The target was a DNA endonuclease from Bacillales, possibly a single domain of it.

Target sequence: MDDGSLSISYRENHNKKIIYLTPHIYLYLQCYPKDELEKLKEHIFTTYHLSLKLSSRKDGYGYILKTTSVKETFRFLELIEPVAKTCSSMLYKTSWEFRNQKEILRWKSKYPDYTILTSSSDRSKPYSPDEIKLLRQLKENGYTTNEIAKMLKRSYWSVTYKWQEIKKLN

Starting minibinder: MSEVERILDEADADGPMTEDIFEQLSIAIVREDYDVSVEDLFDFLELIGEEATVQDVRDFILNY

Predicted structure:
Amino acid sequence: MDDGSLSISYRENHNKKIIYLTPHIYLYLQCYPKDELEKLKEHIFTTYHLSLKLSSRKDGYGYILKTTSVKETFRFLELIEPVAKTCSSMLYKTSWEFRNQKEILRWKSKYPDYTILTSSSDRSKPYSPDEIKLLRQLKENGYTTNEIAKMLKRSYWSVTYKWQEIKKLN
Amino acid sequence: MSEVERILDEADADGPMTEDIFEQLSIAIVREDYDVSVEDLFDFLELIGEEATVQDVRDFILNY
């Protein structure tokens, strides 16, 4: 039964011999009407600051709440951890460490010479207001994205994405 | 042909993903209401790292 909340998405790159593993959240709530799921979505956002998206099921039977965002997925897993700890079967379904390790072993068994890349919760660290201010100042002074990434101890793509976000908010 | 496909087709497929290409794709993805989101693309690039090529991104977006 595919009724768990944590889904491990995968992509295969046979040319580079890499398997990419990414966590997603899917809440299968097909017995509820759309308007009730919209209310639940808004409640989760206002209460926990988690952004889920309402999506139609492929088979036409109702709706799900989902996120493919790595950041939101790890936040969701952190939120449910206290409840999941009270039930071993729930903890198994929602434990990123356990599920990720199981998937790594499965793919290593199938492709022993491949590299397995998996998402990390460490990269979801939010920018502080001071970091945003510094990033803007450095960009204004002509520093490259690569230089800023080293100075902030963030990845190149994190700085790239954040800067695009900052430009839109001005 | 979509704007996303045009951006990818005009870039060197074996060349590196760049900040400029990311910005162009981000605008086009939103305008054309693609299934993949800008955050999905960011998450993929974070996973690959700085060695990402345009071809990697093309495969990700068009086979999403």

Every structure and every effect on binding described here was predicted by computation, and none was measured.

L47Y/E50R/F60V was predicted to be deleterious. Binder Leu47 had rested against the target's Tyr20, Leu117 and Thr118, whereas tyrosine kept Leu117 and reached Ile18. Arg50 and Val60 retained their neighbours, but the binder shifted and its Asp40 and Asp43 lost their hydrogen bonds to target Thr68 and Val70. The larger ring may have fitted the leucine site poorly. The starting sequence remained the working design.

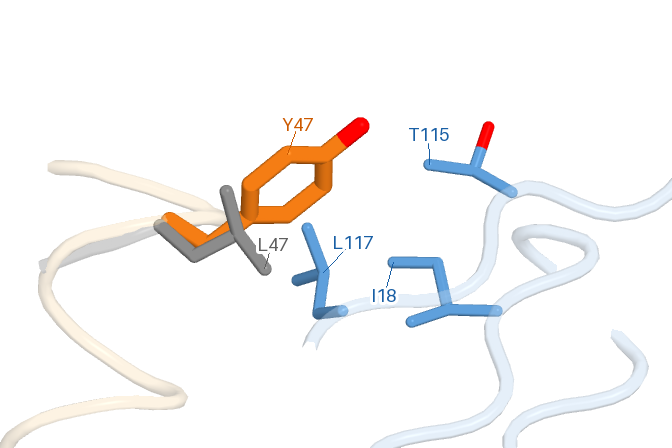
L47Y near target Ile18, Thr115 and Leu117, with the old binder laid onto the new pose (old side chain gray, new one orange, target residues blue). Only one of the repeated predictions is pictured each time, with dashes for its possible hydrogen bonds; a bond that most other predictions lack is treated as absent in the text.

Predicted affinity was lower for E19V/L45I, which was set aside. Binder Glu19 had formed a salt bridge with target Lys139 and a hydrogen bond with Thr145. Valine can make neither, and in a shifted pose it lay against target Trp157, Thr160, Tyr161 and Gln164. Ile45 still touched Trp157, as leucine had, so the loss of polar anchoring at 19 was the more visible change.

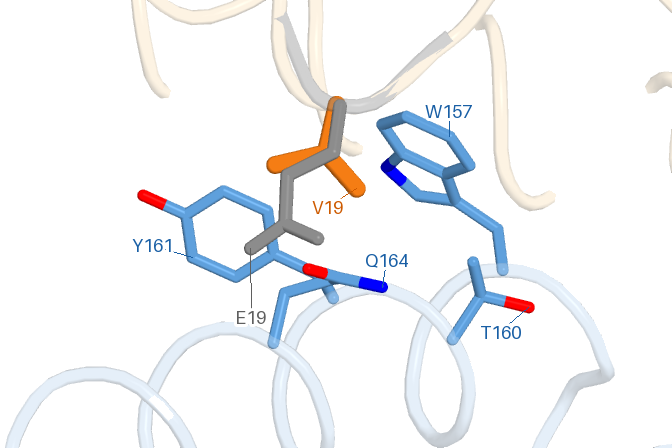
E19V with target Trp157, Thr160, Tyr161 and Gln164, the old binder laid onto the new pose.

E39D/L45Y/D56I was predicted to be strongly deleterious and was dropped. The shorter Asp39 lost glutamate's hydrogen bond to target Ser69, and Ile56 exchanged a salt bridge with target Lys16 for packing against Asn15. Tyr45 stayed on the target's Trp157, but the binder moved and its Glu19 let go of Lys139 and Thr145.

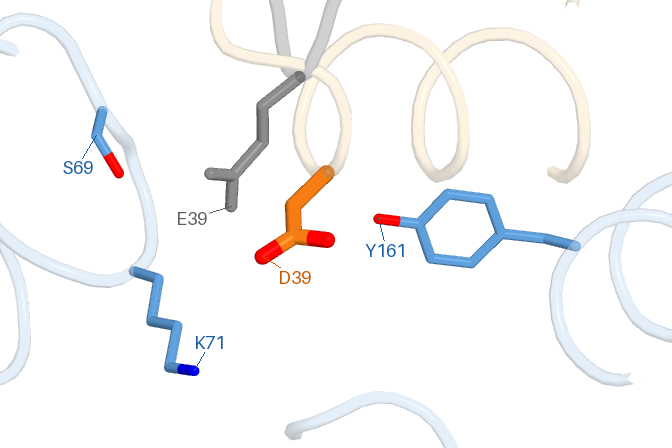
E39D beside target Ser69, Lys71 and Tyr161.

F42N/E50P lowered predicted affinity and was not kept. Binder Phe42 had packed against target Trp157, Ser158 and Tyr161. Asparagine hydrogen-bonded to the Trp157 backbone and still touched Tyr161, but a small amide probably could not replace a ring among these aromatics. Pro50 stayed against target Tyr156, while the binder's hydrogen bonds to Thr68, Ser69 and Val70 disappeared.

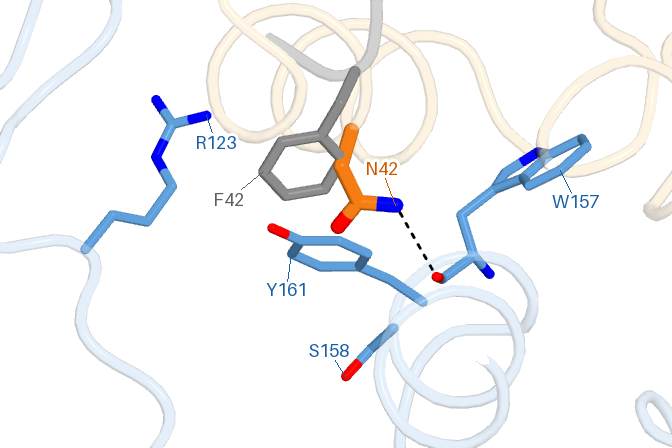
F42N among target Arg123, Trp157, Ser158 and Tyr161.

For E39S/E50Y/F60W the prediction was deleterious, leaving the working design unchanged. Ser39 preserved the hydrogen bond to target Ser69, Tyr50 touched target Asn146 as well as Tyr156, and Trp60 lay on target Arg11 as phenylalanine had. Binder Asp59 lost its backbone hydrogen bond to Arg11, but otherwise the contacts offered little explanation.

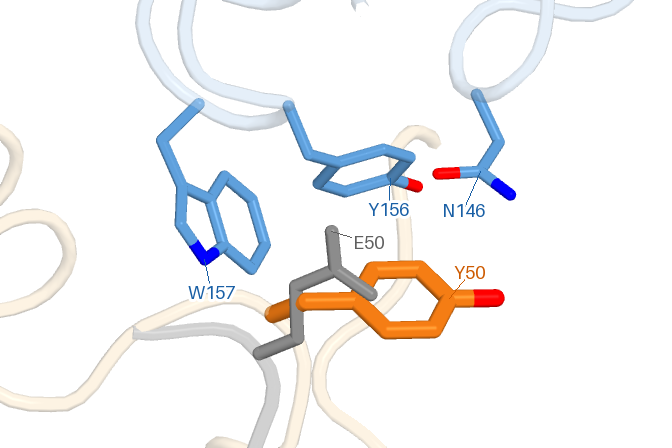
E50Y next to target Asn146, Tyr156 and Trp157.

E19D/E50Q/E51D was predicted to be beneficial and became the working design. Asp19 kept the hydrogen bond to target Thr145 and gained packing and a backbone hydrogen bond with Tyr156, although the Lys139 salt bridge was absent from this model. Gln50 stayed against Tyr156 and added a hydrogen bond to target Asn146, which suits an amide able to both donate and accept. Position 51 only grazed target Lys16 before and after. Positions 19 and 50 were thus the likelier contributors, though neither was tested alone.

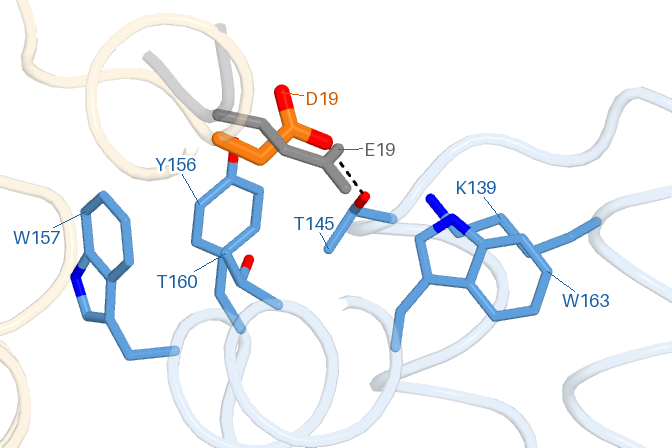
E19D with target Lys139, Thr145, Tyr156, Trp157, Thr160 and Trp163.

Predicted affinity fell sharply with E23Y/D43E/L45F, which could not be placed reliably on the target and was discarded. Tyrosine removed the charge that had paired binder Glu23 with target Lys167. Glutamate lengthened the side chain at 43 that had bonded to the target's Val70 backbone, and phenylalanine added bulk beside target Trp157. Any of these could have been responsible.

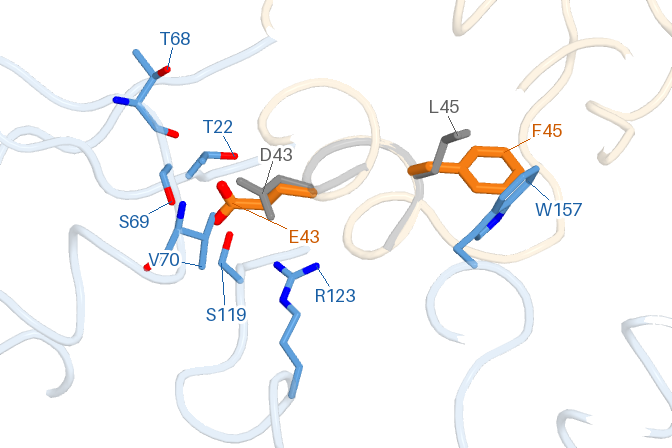
D43E/L45F laid onto the earlier design's pose, with target Thr68, Ser69, Val70, Arg123 and Trp157 among the residues drawn.

F44Q/F60L had higher predicted affinity and was carried forward on top of E19D/E50Q/E51D. In the working design, binder Phe44 had made only glancing contact with target Arg11 and Tyr20. Glutamine packed against Arg11 and hydrogen-bonded to both it and target Thr22, so an underused ring apparently gave way to a better match for a polar patch. Leu60 maintained the packing on Arg11 and may also have contributed. In this model, binder Asp19 again formed a salt bridge with target Lys139.

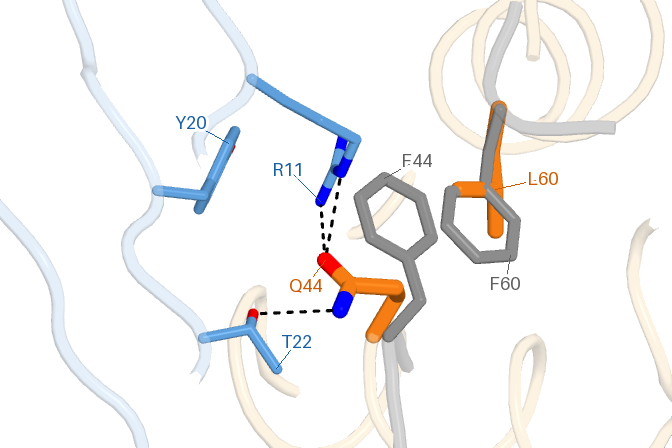
F44Q/F60L with target Arg11, Tyr20 and Thr22.

E23D/D43N/Q44E was predicted to be highly deleterious and was not adopted. Asp23 still paired with target Lys167 but no longer packed on Gln164. Binder Asp43 had held both the target's Val70 backbone and, through a salt bridge, Arg123. Neutral asparagine still touched Val70 and hydrogen-bonded to Arg123, but lost both of those stronger links. Glu44 gained a salt bridge to target Arg11 and gave up the bond to Thr22. The new charge pair did not appear to compensate for the losses.

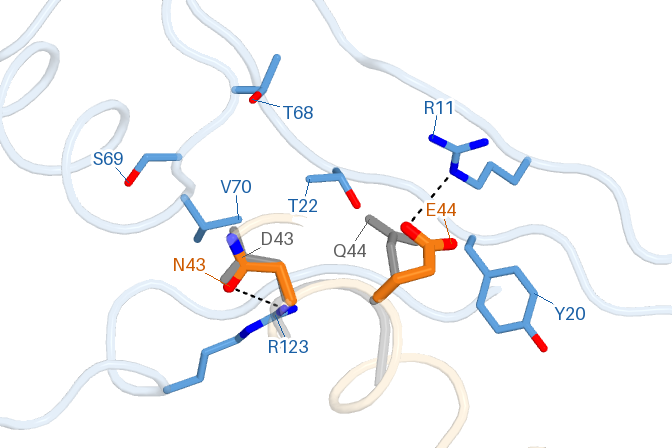
D43N/Q44E with target Arg11, Thr22, Val70, Arg123 and nearby residues.

L45Y/L47T/D56P gave much lower predicted affinity, with no dependable binding position, and was dropped. Threonine offered less nonpolar surface than binder Leu47 had presented to target Tyr20, Leu117 and Thr118, while Tyr45 may have crowded target Trp157. Proline removed the acid that had engaged target Asn13 and Lys16, and could also have distorted the binder's fourth helix.

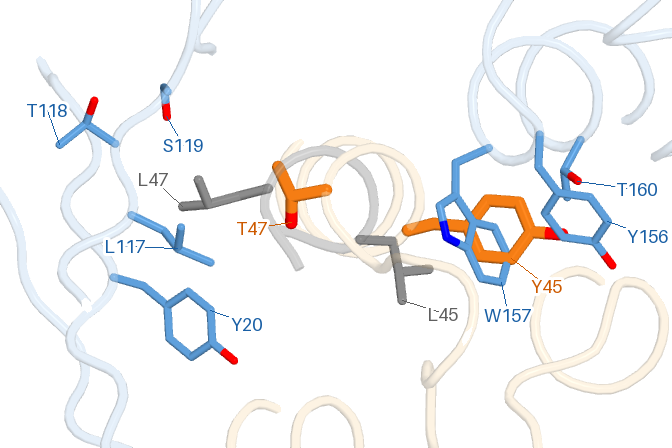
L47T/L45Y laid onto the earlier design's pose, with target Tyr20, Leu117, Thr118, Trp157 and their neighbours.

The prediction for D43N/E46F/L47K was also strongly deleterious, and the working design stood. No trustworthy complex emerged, so only the former contacts could be read. The mutations removed two binder acids beside target Arg123, including Glu46, which had hydrogen-bonded to Ser155 and lain against Trp157. They also put a charge in the largely nonpolar site of binder Leu47. Both changes plausibly worked against the third helix's fit.

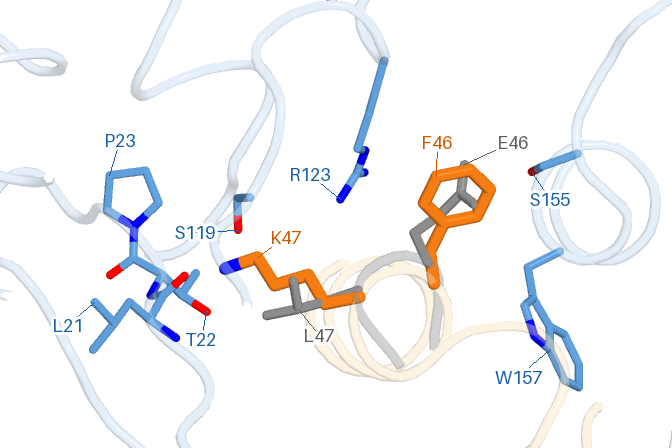
E46F/L47K laid onto the earlier design's pose, with target residues including Ser119, Arg123, Ser155 and Trp157.

D19L/F42Y/D51W cut predicted affinity steeply and was set aside, its placement uncertain. Leucine could not reproduce binder Asp19's side-chain bonds to target Lys139, Thr145 and Tyr156, echoing the earlier valine. Tyr42 added a hydroxyl to a closely surrounded ring, and Trp51 put bulk at a loop position that had hardly met the target.

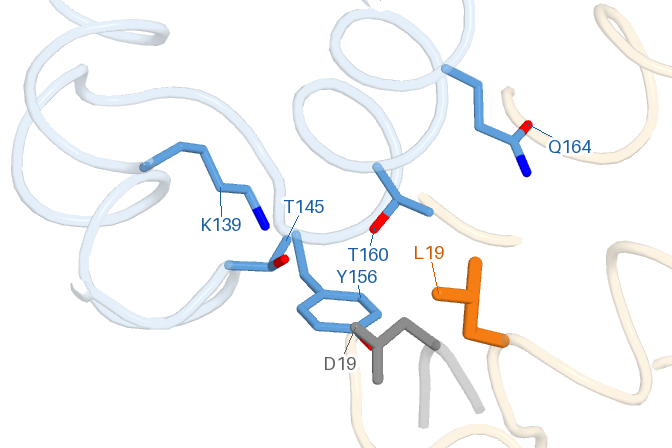
D19L near target Lys139, Thr145, Tyr156, Thr160 and Gln164.

With F42R/E46K, predicted affinity was far lower and no convincing pose was found, so it was not retained. Binder Phe42 and Glu46 had both packed against target Arg123 and Trp157. Two positive side chains there would probably repel Arg123, besides sacrificing the phenyl ring and glutamate's hydrogen bond to target Ser155.

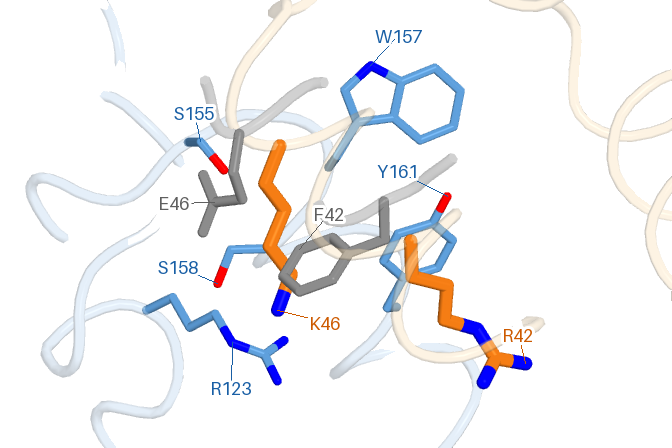
E46K/F42R with target Arg123, Ser155, Trp157, Ser158 and Tyr161.

D40H/L45F was predicted to be severely deleterious and was likewise dropped without a reliable pose. Binder Asp40 had hydrogen-bonded to target Thr68, a geometry that the bulkier histidine might not match. Phenylalanine again replaced Leu45 against target Trp157, and the two effects could not be separated.

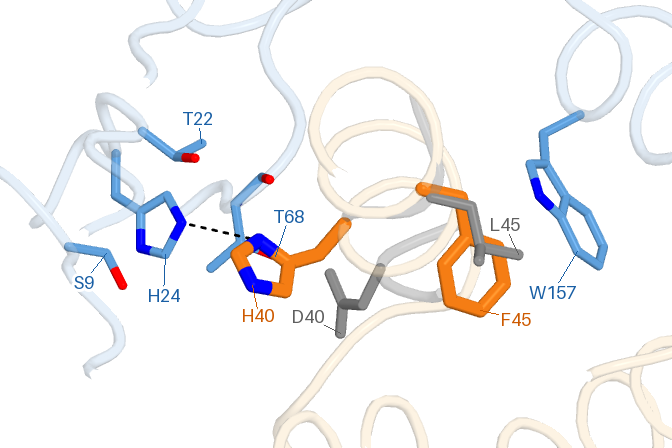
D40H/L45F with target Ser9, Thr22, His24, Thr68 and Trp157.

A large drop in predicted affinity followed E23Y/L45I, so the working design stayed. Where binder Glu23 had packed on target Gln164 and paired with Lys167, tyrosine merely brushed Lys168. Ile45 still met target Trp157, but the binder shifted and its Asp19 lost Lys139, Thr145 and the backbone bond with Tyr156. New salt bridges from binder Asp33 and Asp35 to target Lys53 and Lys66 did not rescue the prediction.

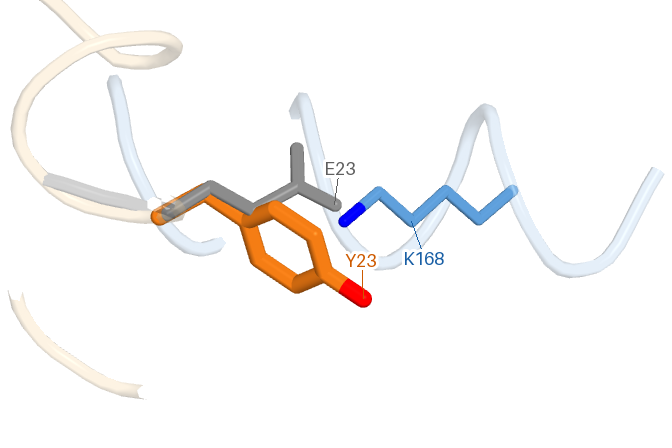
E23Y near target Lys168, with the old binder laid onto the new pose.

M17Y/E39M was predicted to be very deleterious, yielded no credible complex and was discarded. Binder Met17 had packed on target Trp157 from a loop, where a rigid ring might fit less readily. Methionine at 39 preserved roughly the reach of glutamate toward target Tyr161, but not its capacity to hydrogen-bond with Ser69.

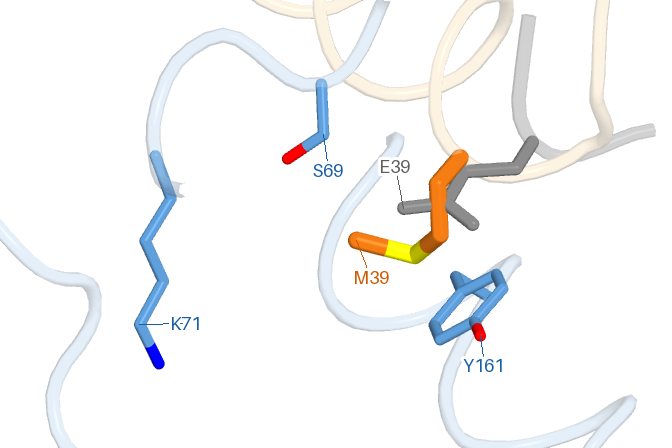
E39M beside target Ser69, Lys71 and Tyr161.

E39W/F42Y had lower predicted affinity and was not kept. Tyr42 retained all of phenylalanine's partners, the target's Arg123, Trp157, Ser158 and Tyr161. Trp39 gave up target Ser69 and spread across Val70, Lys71, Arg123 and Tyr161, while binder Asp40 and Asp43 lost their bonds to Thr68 and Val70. The indole may have gained its packing by displacing these polar contacts.

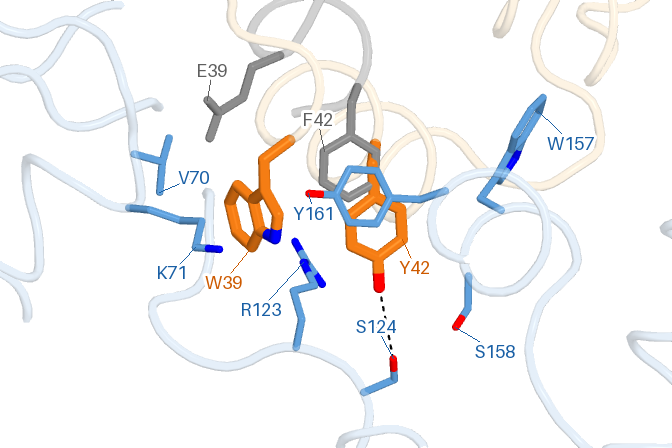
F42Y/E39W with target Val70, Lys71, Arg123, Ser124, Trp157, Ser158 and Tyr161.

F22L/F42Y/L45E was predicted to be strongly deleterious and was dropped, with its binding position unresolved. All three binder positions had touched target Trp157, and Phe22 had also covered Thr160, Tyr161 and Gln164. Shrinking that ring, adding a hydroxyl at 42 and placing a charge at 45 probably disrupted the hydrophobic cluster.

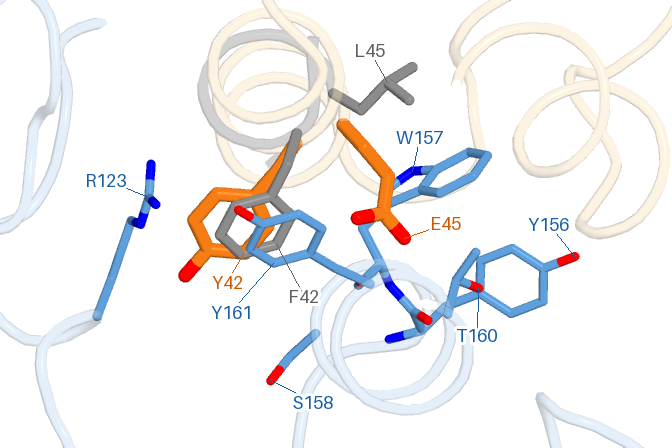
F42Y/L45E laid onto the earlier design's pose, with target Arg123, Tyr156, Trp157, Ser158, Thr160 and Tyr161.

Predicted affinity was much lower for L45I/Y64T, which also lacked a reliable pose and was not adopted. Binder Tyr64 had only skimmed target Thr68, and isoleucine had maintained contact with target Trp157 in earlier variants, so the contacts did not explain a loss this large. Isoleucine's branching may have suited the helix less well, or Tyr64 may have supported the binder's own fold.

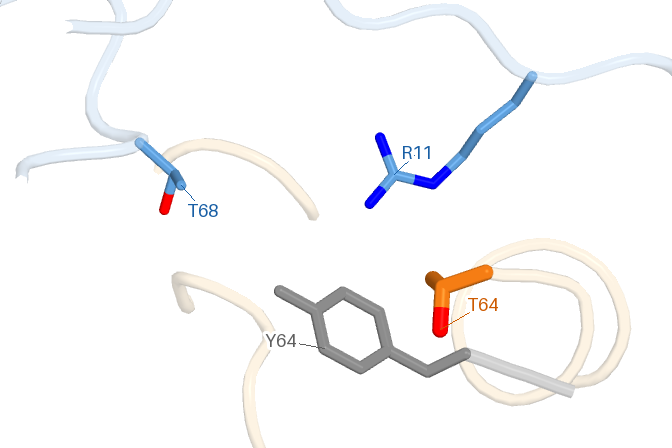
Y64T near target Arg11 and Thr68.

The best design overall carried E19D/F44Q/E50Q/E51D/F60L, with a confidently modelled interface and higher predicted affinity than the start.

Final sequence: MSEVERILDEADADGPMTDDIFEQLSIAIVREDYDVSVEDLFDQLELIGQDATVQDVRDLILNY

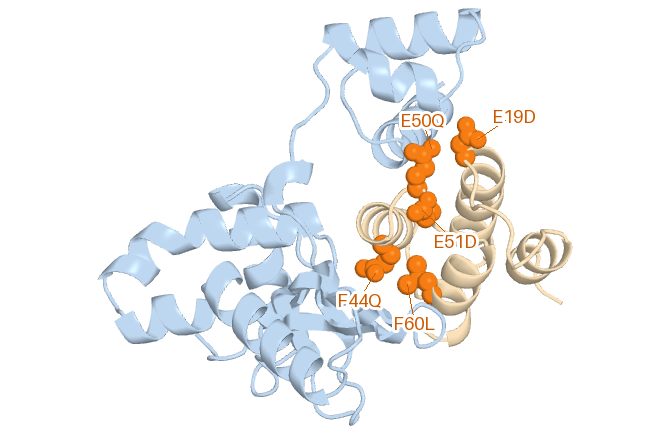
The final complex, with the target pale blue, the binder pale orange and side chains that differ from the start as orange spheres.

The predictions favored a hydrophobic cluster around target Trp157 and Tyr161, supplied by binder Met17, Phe22, Val38, Phe42 and Leu45, with Leu47 and Ile48 covering the patch around target Tyr20. Every variant that replaced Phe42, Leu45 or Leu47 had lower predicted affinity, even with similar side chains, although each carried other mutations too.

Around that core, the predictions favored acids of the right length on the binder: Asp19 for target Lys139, Thr145 and Tyr156, Glu23 for Lys167, Glu39 and Asp40 for Ser69 and Thr68, Asp43 and Glu46 near Arg123, and Asp56 for Asn13 and Lys16. Neutral glutamines at binder positions 44 and 50 were favored for hydrogen bonding to target Arg11, Thr22 and Asn146, with leucine at 60 resting on Arg11.

They disfavored hydrophobic replacements for those acids, positive charge near target Arg123, and extra bulk or polarity in the core. Salt bridges to target Lys53 and Lys66 appeared only in variants with lower predicted affinity, so they seemed a poor trade for the contacts anchoring the binder's second and third helices.